A nanobody against a DUF6438 domain-containing protein

The surface covered by this nanobody lay mainly on two helices of its target, a DUF6438 domain-containing protein from Bacteroidota. It combined a hydrophobic patch with several acidic side chains. All structures and outcomes here were computed by a structure prediction model rather than measured, and real binding may differ.

Target sequence, possibly a single domain: MGSEKAEVIFSVSTTPCFGNCPVYELSLYGDKLLTFEGKQNTNLEGKHEKRLSDEQFEALLGIIEAADWSQLKSSYTSDMTDLPTQNFSYTRNGISKQVSKYGSGPKELNSMSDTILKFAEEQVFKQ

Starting nanobody: QVQLQESGGGLVQAGGSLRLSCAASGTTISDYLLGWYRQAPGKEREFVATINTNGRTRYADSVKGRFTISRDNAKNTVYLQMNSLKPEDTAVYYCAVIEFNGILNIYWGQGTQVTVSS

Modelled complex:
């Protein structure tokens, strides 16, 4: 390695549910490296990494930063059972926030994990 | 079919200003991330600026404080105001309409040349 690895600026991980919920981890680094690990019920299995183009990086950040991370709660919960938890971490622009979502949260957060998973599986790492 | 047409490029002296416009047709831009990218001869295309649907902007470090991206959804147009121009800003500038619903599709303009002389 010629240089020190950039820091993680965003990550999402998910837990199992009753059913076919995808279980994975994904991290975005400040130097545009994207890492993905598909664990269960994902089309892409195992560990993968790829440095994004500027265009991919800015698009992904656009989705992530549509949420106002400084205003998010640390936890969103539901009375329903057997749902997955989505765990988010965001560190950028002087903000460091970790959010656990079980069920529904703000509009921008509700689809973020699924959008990012689709992007990883169907464009970034697709053959 | 989405089509993008940049205008406003040209030759300008260092320290000068230009305003680029990018008119879109075949789609409405209100739901999309918009951007400006540039490509100098012999270099890869690089990020300049983006503006989200909620008006949040991002800039490359090399242009912060000098360039301003804006959008006019009613006119279906994105703008780049470039102030305090430097010779290193010389490039072909491309606007981008970025469609991202899990699948990233980028619609590129044809480009407009900006040349900054000393």
């Amino acid at each position: 390695m010629g240089s020190e690895k950039a820091e993680v600026i965003f990550s999402v991980s998910t837990t199992p549910c009753f059913g076919n919920c995808p279980v994975y981890e994904l991290s975005l680094y400040g130097d545009k490296l994207l890492t993905f690990e598909g664990k269960q019920n994902t089309n892409l299995e195992g560990k993968h990494e790829k440095r994004l183009s500027d265009e991919q990086f800015e698009a992904l950040l656009g989705i992530i930063e549509a949420a106002d991370w400084s205003q998010l709660k640390s936890s969103y919960t539901s009375d329903m059972t057997d749902l997955p938890t989505q765990n988010f971490s965001y560190t950028r622009n002087g903000i460091s926030k970790q959010v656990s979502k079980y069920g529904s949260g703000p509009k921008e957060l509700n689809s973020m994990s699924d959008t990012i998973l689709k992007f990883a599986e169907e464009q970034v790492f697709k053959q | 079919q989405v089509q993008l047409q940049e205008s406003g490029g040209g030759l300008v002296q260092a320290g000068g200003s230009l305003r680029l416009s990018c008119a879109a047709s075949g789609t409405t831009i209100s739901d999309y991330l918009l951007g400006w990218y540039r490509q100098a001869p012999g270099k890869e295309r690089e990020f300049v600026a983006t503006i989200n649907t909620n008006g949040r902007t991002r800039y490359a470090d090399s242009v912060k404080g000098r360039f301003t991206i804006s959008r006019d959804n009613a006119k279906n147009t994105v703008y780049l105001q470039m102030n305090s121009l430097k010779p290193e800003d010389t490039a072909v500038y491309y606007c981008a309409v970025i469609e991202f619903n899990g699948i990233l599709n980028i619609y590129w303009g044809q480009g407009t040349q900006v040349t900054v002389s000393s």

Numbering runs sequentially along each chain, not by an antibody scheme. Mutations were always in the binder, and each design was built on and compared with the parent, the best design so far. Initially, the binder's CDR3 loop covered target Ala59, Leu60, Ile63 and Phe119, CDR2 formed salt bridges with target Glu58 and Asp68, and the framework rested against target Asp54, Glu55 and Glu58.

Gly102→Ser ranked far lower than the parent. In CDR3, Gly102 had made a backbone-to-backbone hydrogen bond with target Phe119, whereas the serine design could not be placed reliably. Glycine allows close approach and unusual backbone angles, either of which this bond may have needed.

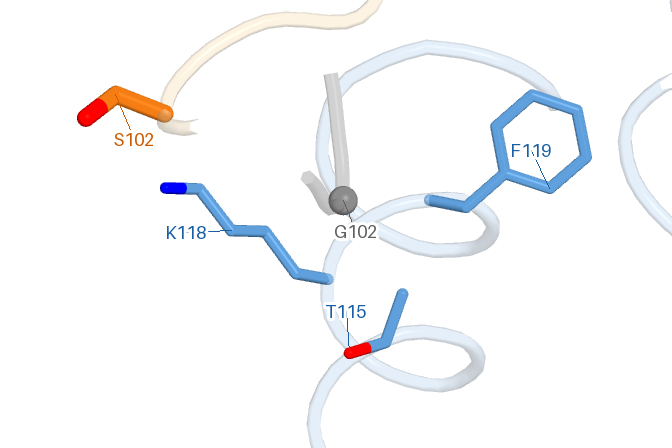
Gly102→Ser laid onto the parent's pose, with the old residue gray, the new one orange, and target Thr115, Lys118 and Phe119 blue. In every panel, a dashed line is a polar contact in that particular model; the text counts only contacts that most of the models share.

Phe100→Thr greatly underperformed in silico. The CDR3 ring had covered target Ala59, Leu60, Ile63 and Phe119. The binder now adopted a different pose, with threonine against target Cys17 and Cys21 and hydrogen-bonded to the target's Asn20 backbone. A small polar residue probably could not hold the hydrophobic patch.

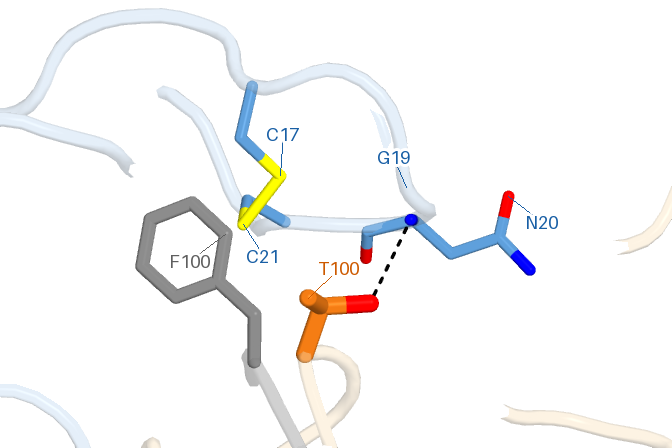
Phe100→Thr with the parent laid onto the new pose, near target Cys17, Gly19, Asn20 and Cys21.

With Asn54→Ile in CDR2, predicted affinity was higher. Asparagine had only grazed target Glu65 and Ala66, while isoleucine packed against Ala66, whose methyl group likely suited a nonpolar partner. Binder Leu33 and Leu104 also gained contacts with target Ala59 and Glu55, respectively, and binder Asn52 gained a hydrogen bond to the target's Glu65 backbone. This design became the parent.

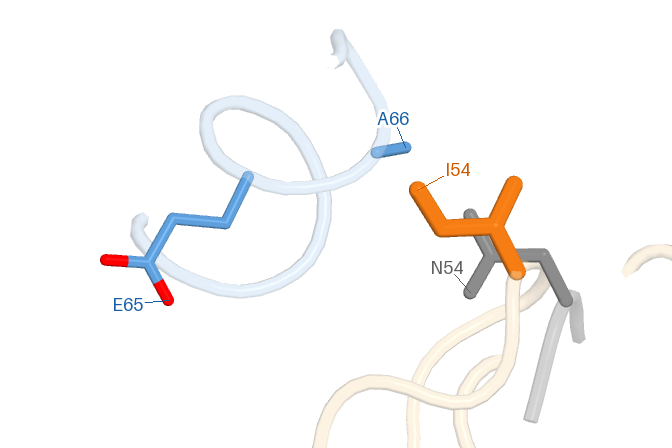
Asn54→Ile beside target Glu65 and Ala66.

Leu33→Phe/Gly102→Lys/Ile106→Leu ranked much lower. In the parent, Leu33 of CDR1 had touched target Ala59, Ile106 of CDR3 had touched target Glu55, and Gly102 had bonded to target Phe119. No dependable pose remained. Losing the glycine may have been enough, though the effects were not separated.

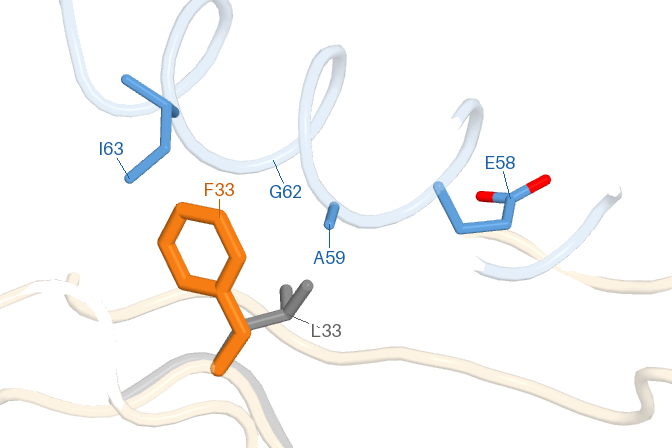
Leu33→Phe laid onto the parent's pose, near target Glu58, Ala59, Gly62 and Ile63.

Ile54→Leu/Arg56→Lys/Gly102→Lys had far lower predicted affinity. Ile54 had contacted target Ala66, while Arg56 of CDR2 had formed a salt bridge with target Asp68 and hydrogen bonds to the target backbone at Glu65 and Ala67. The binder's placement became uncertain. Both CDR2 mutations were conservative, so Gly102→Lys was again a plausible but unproven cause.

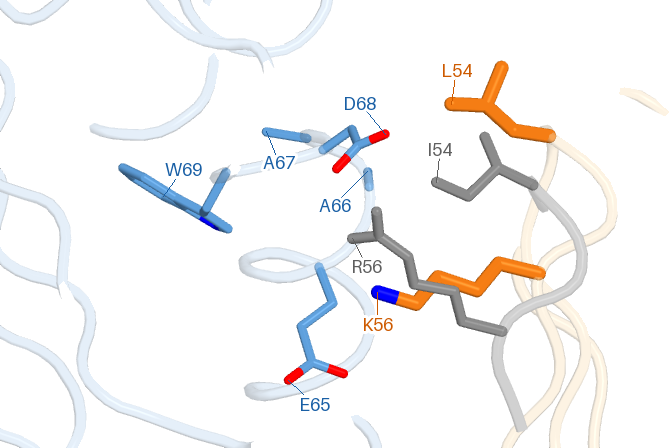
Ile54→Leu/Arg56→Lys near target Glu65, Ala66, Ala67, Asp68 and Trp69.

Thr53→Ser/Arg58→Asn/Phe100→Leu outperformed the parent in silico. Arg58 of CDR2 had touched target Leu61 and paired with target Glu58, but sat near the like charge of target Arg92. Neutral asparagine instead hydrogen-bonded to target Glu65 and Arg92, perhaps relieving repulsion. Leu100 kept the packing on target Ala59, Ile63 and Phe119, though not Leu60. Thr53 had scarcely reached target Ala66, and serine made no consistent contact. Framework Phe47 regained a backbone hydrogen bond to target Asp54. No single mutation could be credited, and all three joined Ile54 in the new parent.

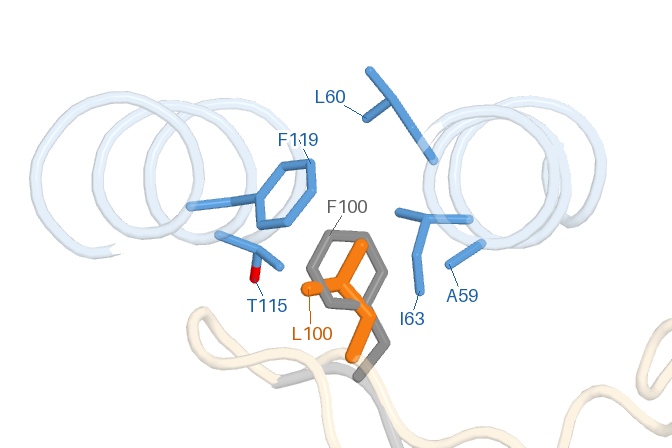
Phe100→Leu among target Ala59, Leu60, Ile63, Thr115 and Phe119.

Ile54→Phe ranked far lower. Isoleucine had fitted against target Ala66, but phenylalanine left no trustworthy pose, possibly because its ring was too bulky there.

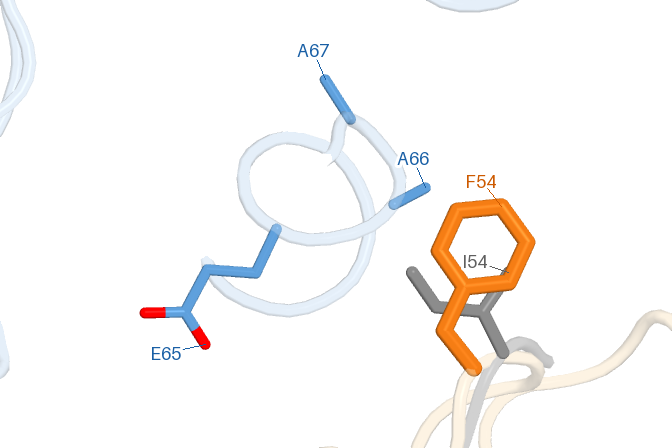
Ile54→Phe beside target Glu65, Ala66 and Ala67.

For Gly102→Leu, predicted affinity was much lower. The parent's backbone bond to target Phe119 gave way to an uncertain complex. Since a hydrophobic side chain failed as serine had, the problem seemed to be space or backbone shape rather than polarity.

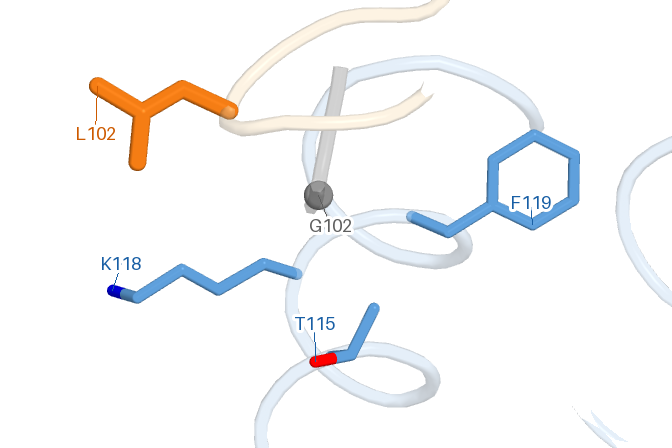
Gly102→Leu near target Thr115, Lys118 and Phe119.

Thr50→Val in CDR2 underperformed in silico. Valine, similar in shape but lacking the hydroxyl, still packed against target Glu58 but lost the hydrogen bond to it. Binder Asn58 switched a hydrogen bond from target Glu65 to Glu58, and binder Phe47 lost its bond to target Asp54. Despite some new packing nearby, the result suggested that the hydroxyl helped organize this polar network.

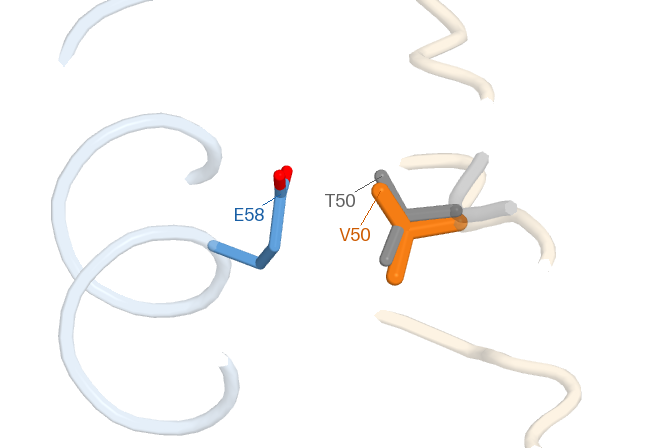
Thr50→Val beside target Glu58.

Leu100→Tyr ranked much lower. Leucine had contacted target Ala59, Ile63 and Phe119, whereas tyrosine lay against target Thr115, Phe119 and Gln123 and hydrogen-bonded to the Phe119 backbone. Binder Gly102 lost its own bond to that residue, binder Asn52 its bond to target Gly62, and binder Leu33 its contact with target Ala59. As phenylalanine had been tolerated, the hydroxyl probably drove this rearrangement.

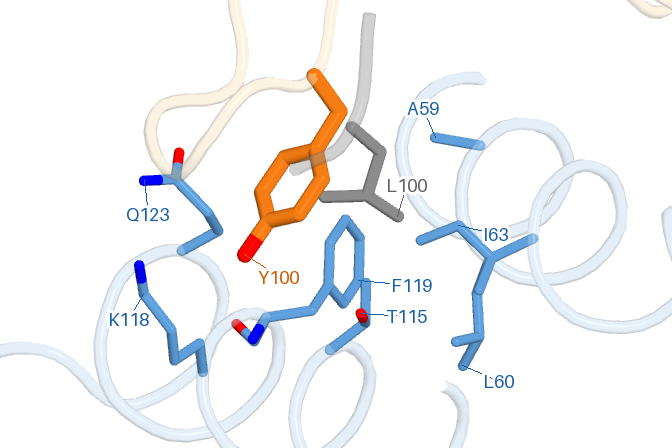
Leu100→Tyr among target Ala59, Leu60, Ile63, Thr115, Lys118, Phe119 and Gln123.

Ile54→Leu gave lower predicted affinity. Leucine still touched target Ala66, but binder Asn52 lost its hydrogen bond to the target's Gly62 backbone. Isoleucine's branching near the backbone may have positioned CDR2 better.

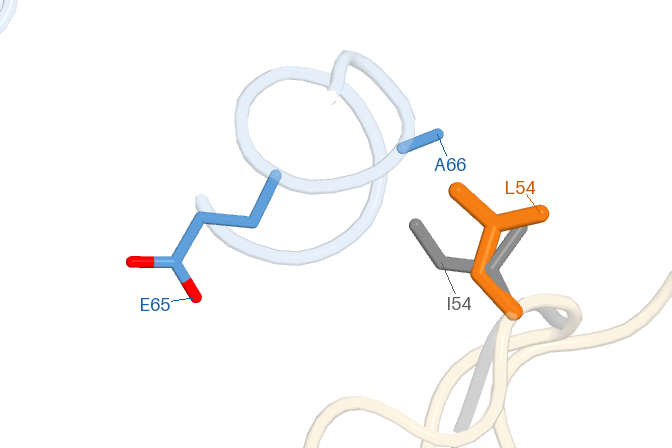
Ile54→Leu beside target Glu65 and Ala66.

Ser30→Arg/Asn101→Gly/Ile103→Gly underperformed severely in silico. Ser30 of CDR1 had made no lasting contact, while in CDR3 Asn101 had only brushed target Thr115 and Lys118, and Ile103 target Lys118, Glu122 and Gln123. These contacts did not explain why a reliable pose was lost, although three consecutive glycines may have made CDR3 too flexible.

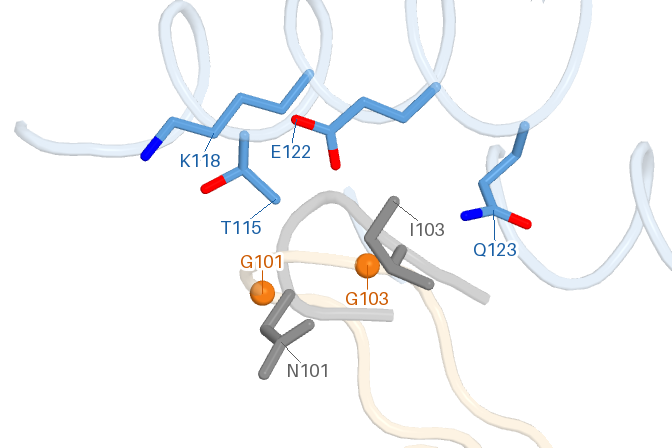
Asn101→Gly/Ile103→Gly near target Thr115, Lys118, Glu122 and Gln123.

With Leu104→Tyr, the design ranked far lower. This CDR3 leucine had nestled against target Gln56, Ala59 and Phe119, with its backbone hydrogen-bonded to target Gln123. Tyrosine yielded no convincing complex, perhaps because the site could not accommodate a ring.

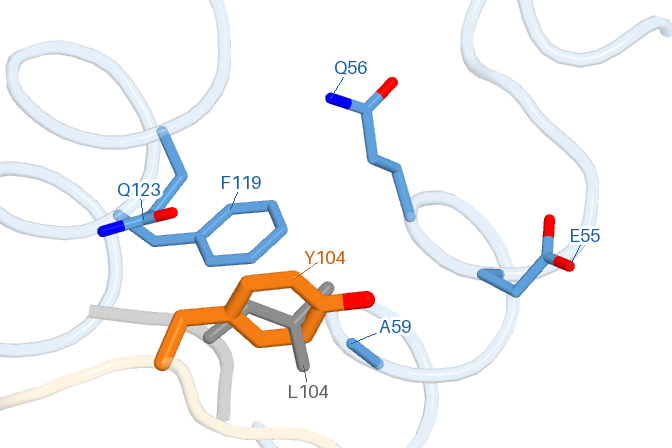
Leu104→Tyr among target Glu55, Gln56, Ala59, Phe119 and Gln123.

Leu33→Lys/Asn101→Arg/Leu104→Phe had much lower predicted affinity. Leu33 had lain against target Ala59 and Gly62, Leu104 had shared the hydrophobic patch, and Asn101 had been peripheral. The pose became unreliable, possibly through a buried charge at binder position 33, extra bulk at 104, or both.

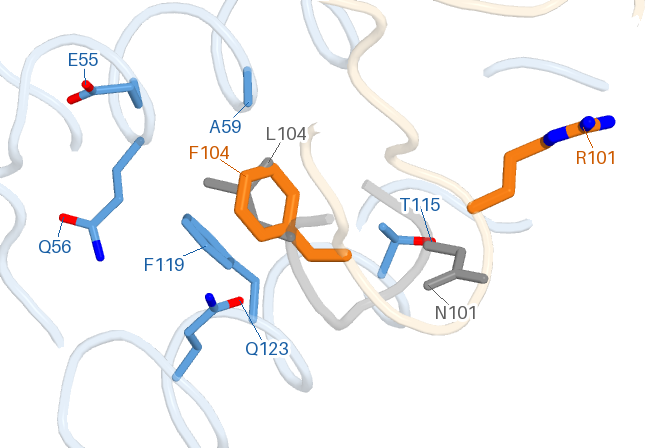
Asn101→Arg/Leu104→Phe laid onto the parent's pose, near target Glu55, Gln56, Ala59, Thr115, Phe119 and Gln123.

Arg56→His/Asn58→Asp/Ile103→Pro strongly underperformed in silico. Arg56 had paired with target Asp68, and Asn58 had bonded to target Glu65 and Arg92, but the new design had no well-defined placement. Histidine would probably forfeit the salt bridge, aspartate could repel nearby target glutamates, and proline could distort CDR3. Their separate effects remained unknown.

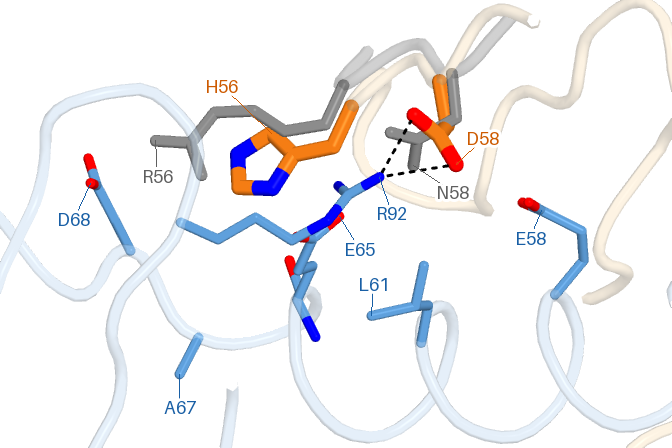
Arg56→His/Asn58→Asp near target Glu58, Leu61, Glu65, Ala67, Asp68 and Arg92.

Gly102→Asn ranked far lower. Where glycine had bonded to the target's Phe119 backbone, asparagine gave no credible pose. Asparagine adopts glycine-like backbone angles more readily than most residues, so there may simply have been no room for a side chain.

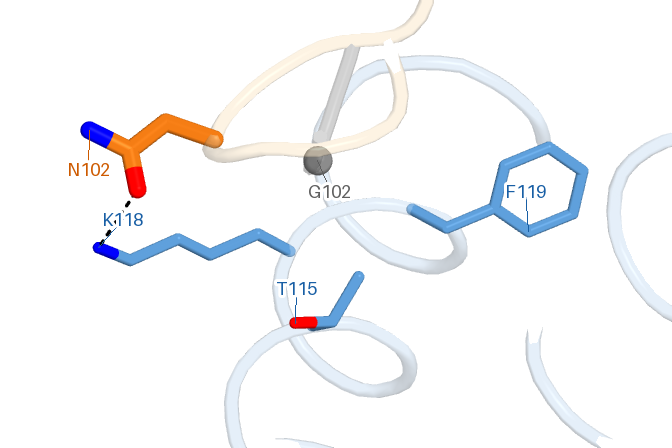
Gly102→Asn near target Thr115, Lys118 and Phe119.

After Asn52→Asp in CDR2, predicted affinity was far lower. Asparagine had hydrogen-bonded to the target backbone at Gly62 and Glu65, and aspartate left the pose unresolved. A carboxylate cannot donate hydrogen bonds to backbone carbonyls, and its charge likely suited this acidic surface poorly.

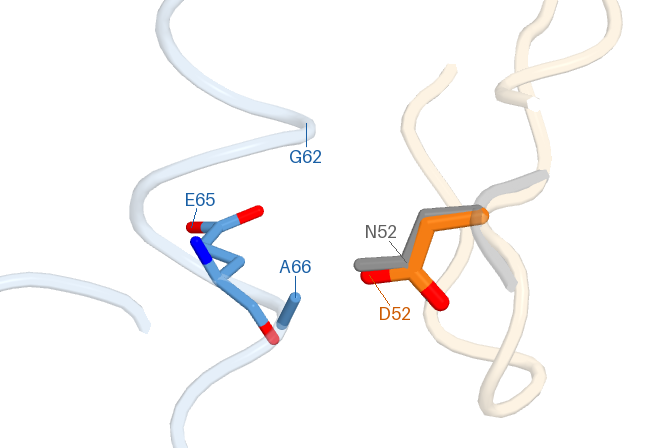
Asn52→Asp laid onto the parent's pose, near target Gly62, Glu65 and Ala66.

Asn52→Gln ranked much lower. Glutamine kept the amide but, in place of those hydrogen bonds, only skimmed target Leu61, Gly62, Glu65 and Ala66. Binder Leu33, Ile54 and Arg56 lost their respective interactions with target Ala59, Ala66 and Asp68. The extra methylene apparently displaced this part of the binder.

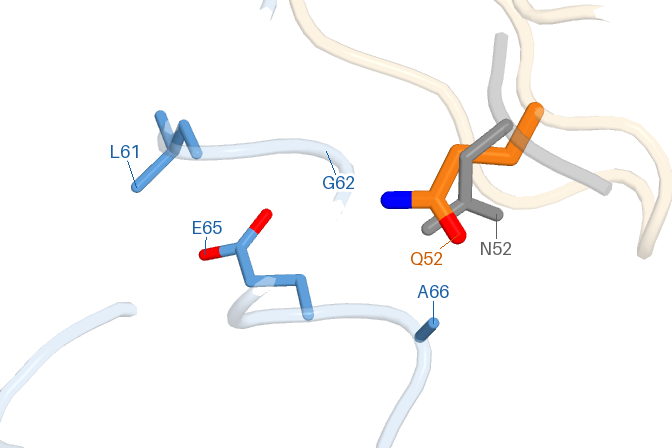
Asn52→Gln near target Leu61, Gly62, Glu65 and Ala66.

The best design overall carried Thr53→Ser/Asn54→Ile/Arg58→Asn/Phe100→Leu. It ranked far higher than the starting nanobody, and its interface was predicted with confidence.

Final sequence: QVQLQESGGGLVQAGGSLRLSCAASGTTISDYLLGWYRQAPGKEREFVATINSIGRTNYADSVKGRFTISRDNAKNTVYLQMNSLKPEDTAVYYCAVIELNGILNIYWGQGTQVTVSS

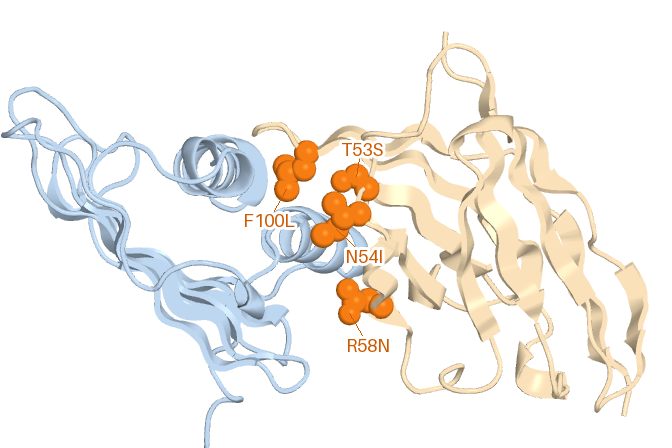
The final complex, with the target pale blue, the binder pale orange, and side chains that differ from the start as orange spheres.

On the target's hydrophobic patch around Ala59, Ile63 and Phe119, the predictions favored leucines at binder positions 33, 100 and 104, with phenylalanine also tolerated at 100, and glycine at 102 for the close backbone contact. In CDR2 they favored Ile54 against target Ala66 and well-matched polar groups: the Thr50 hydroxyl for target Glu58, the short Asn52 amide for the target backbone, Arg56 for target Asp68, and neutral Asn58 for target Glu65 and Arg92. The preferences at binder positions 33, 56 and 58 were less certain, since these changed only in combinations. Binder Tyr37, Phe47, Ile106 and Trp108 completed the interface around target Asp54 and Glu55. The predictions disfavored every side chain tried at binder position 102, threonine or tyrosine at 100, rings at 54 or 104, loss of the hydroxyl at 50, and added length or negative charge at 52.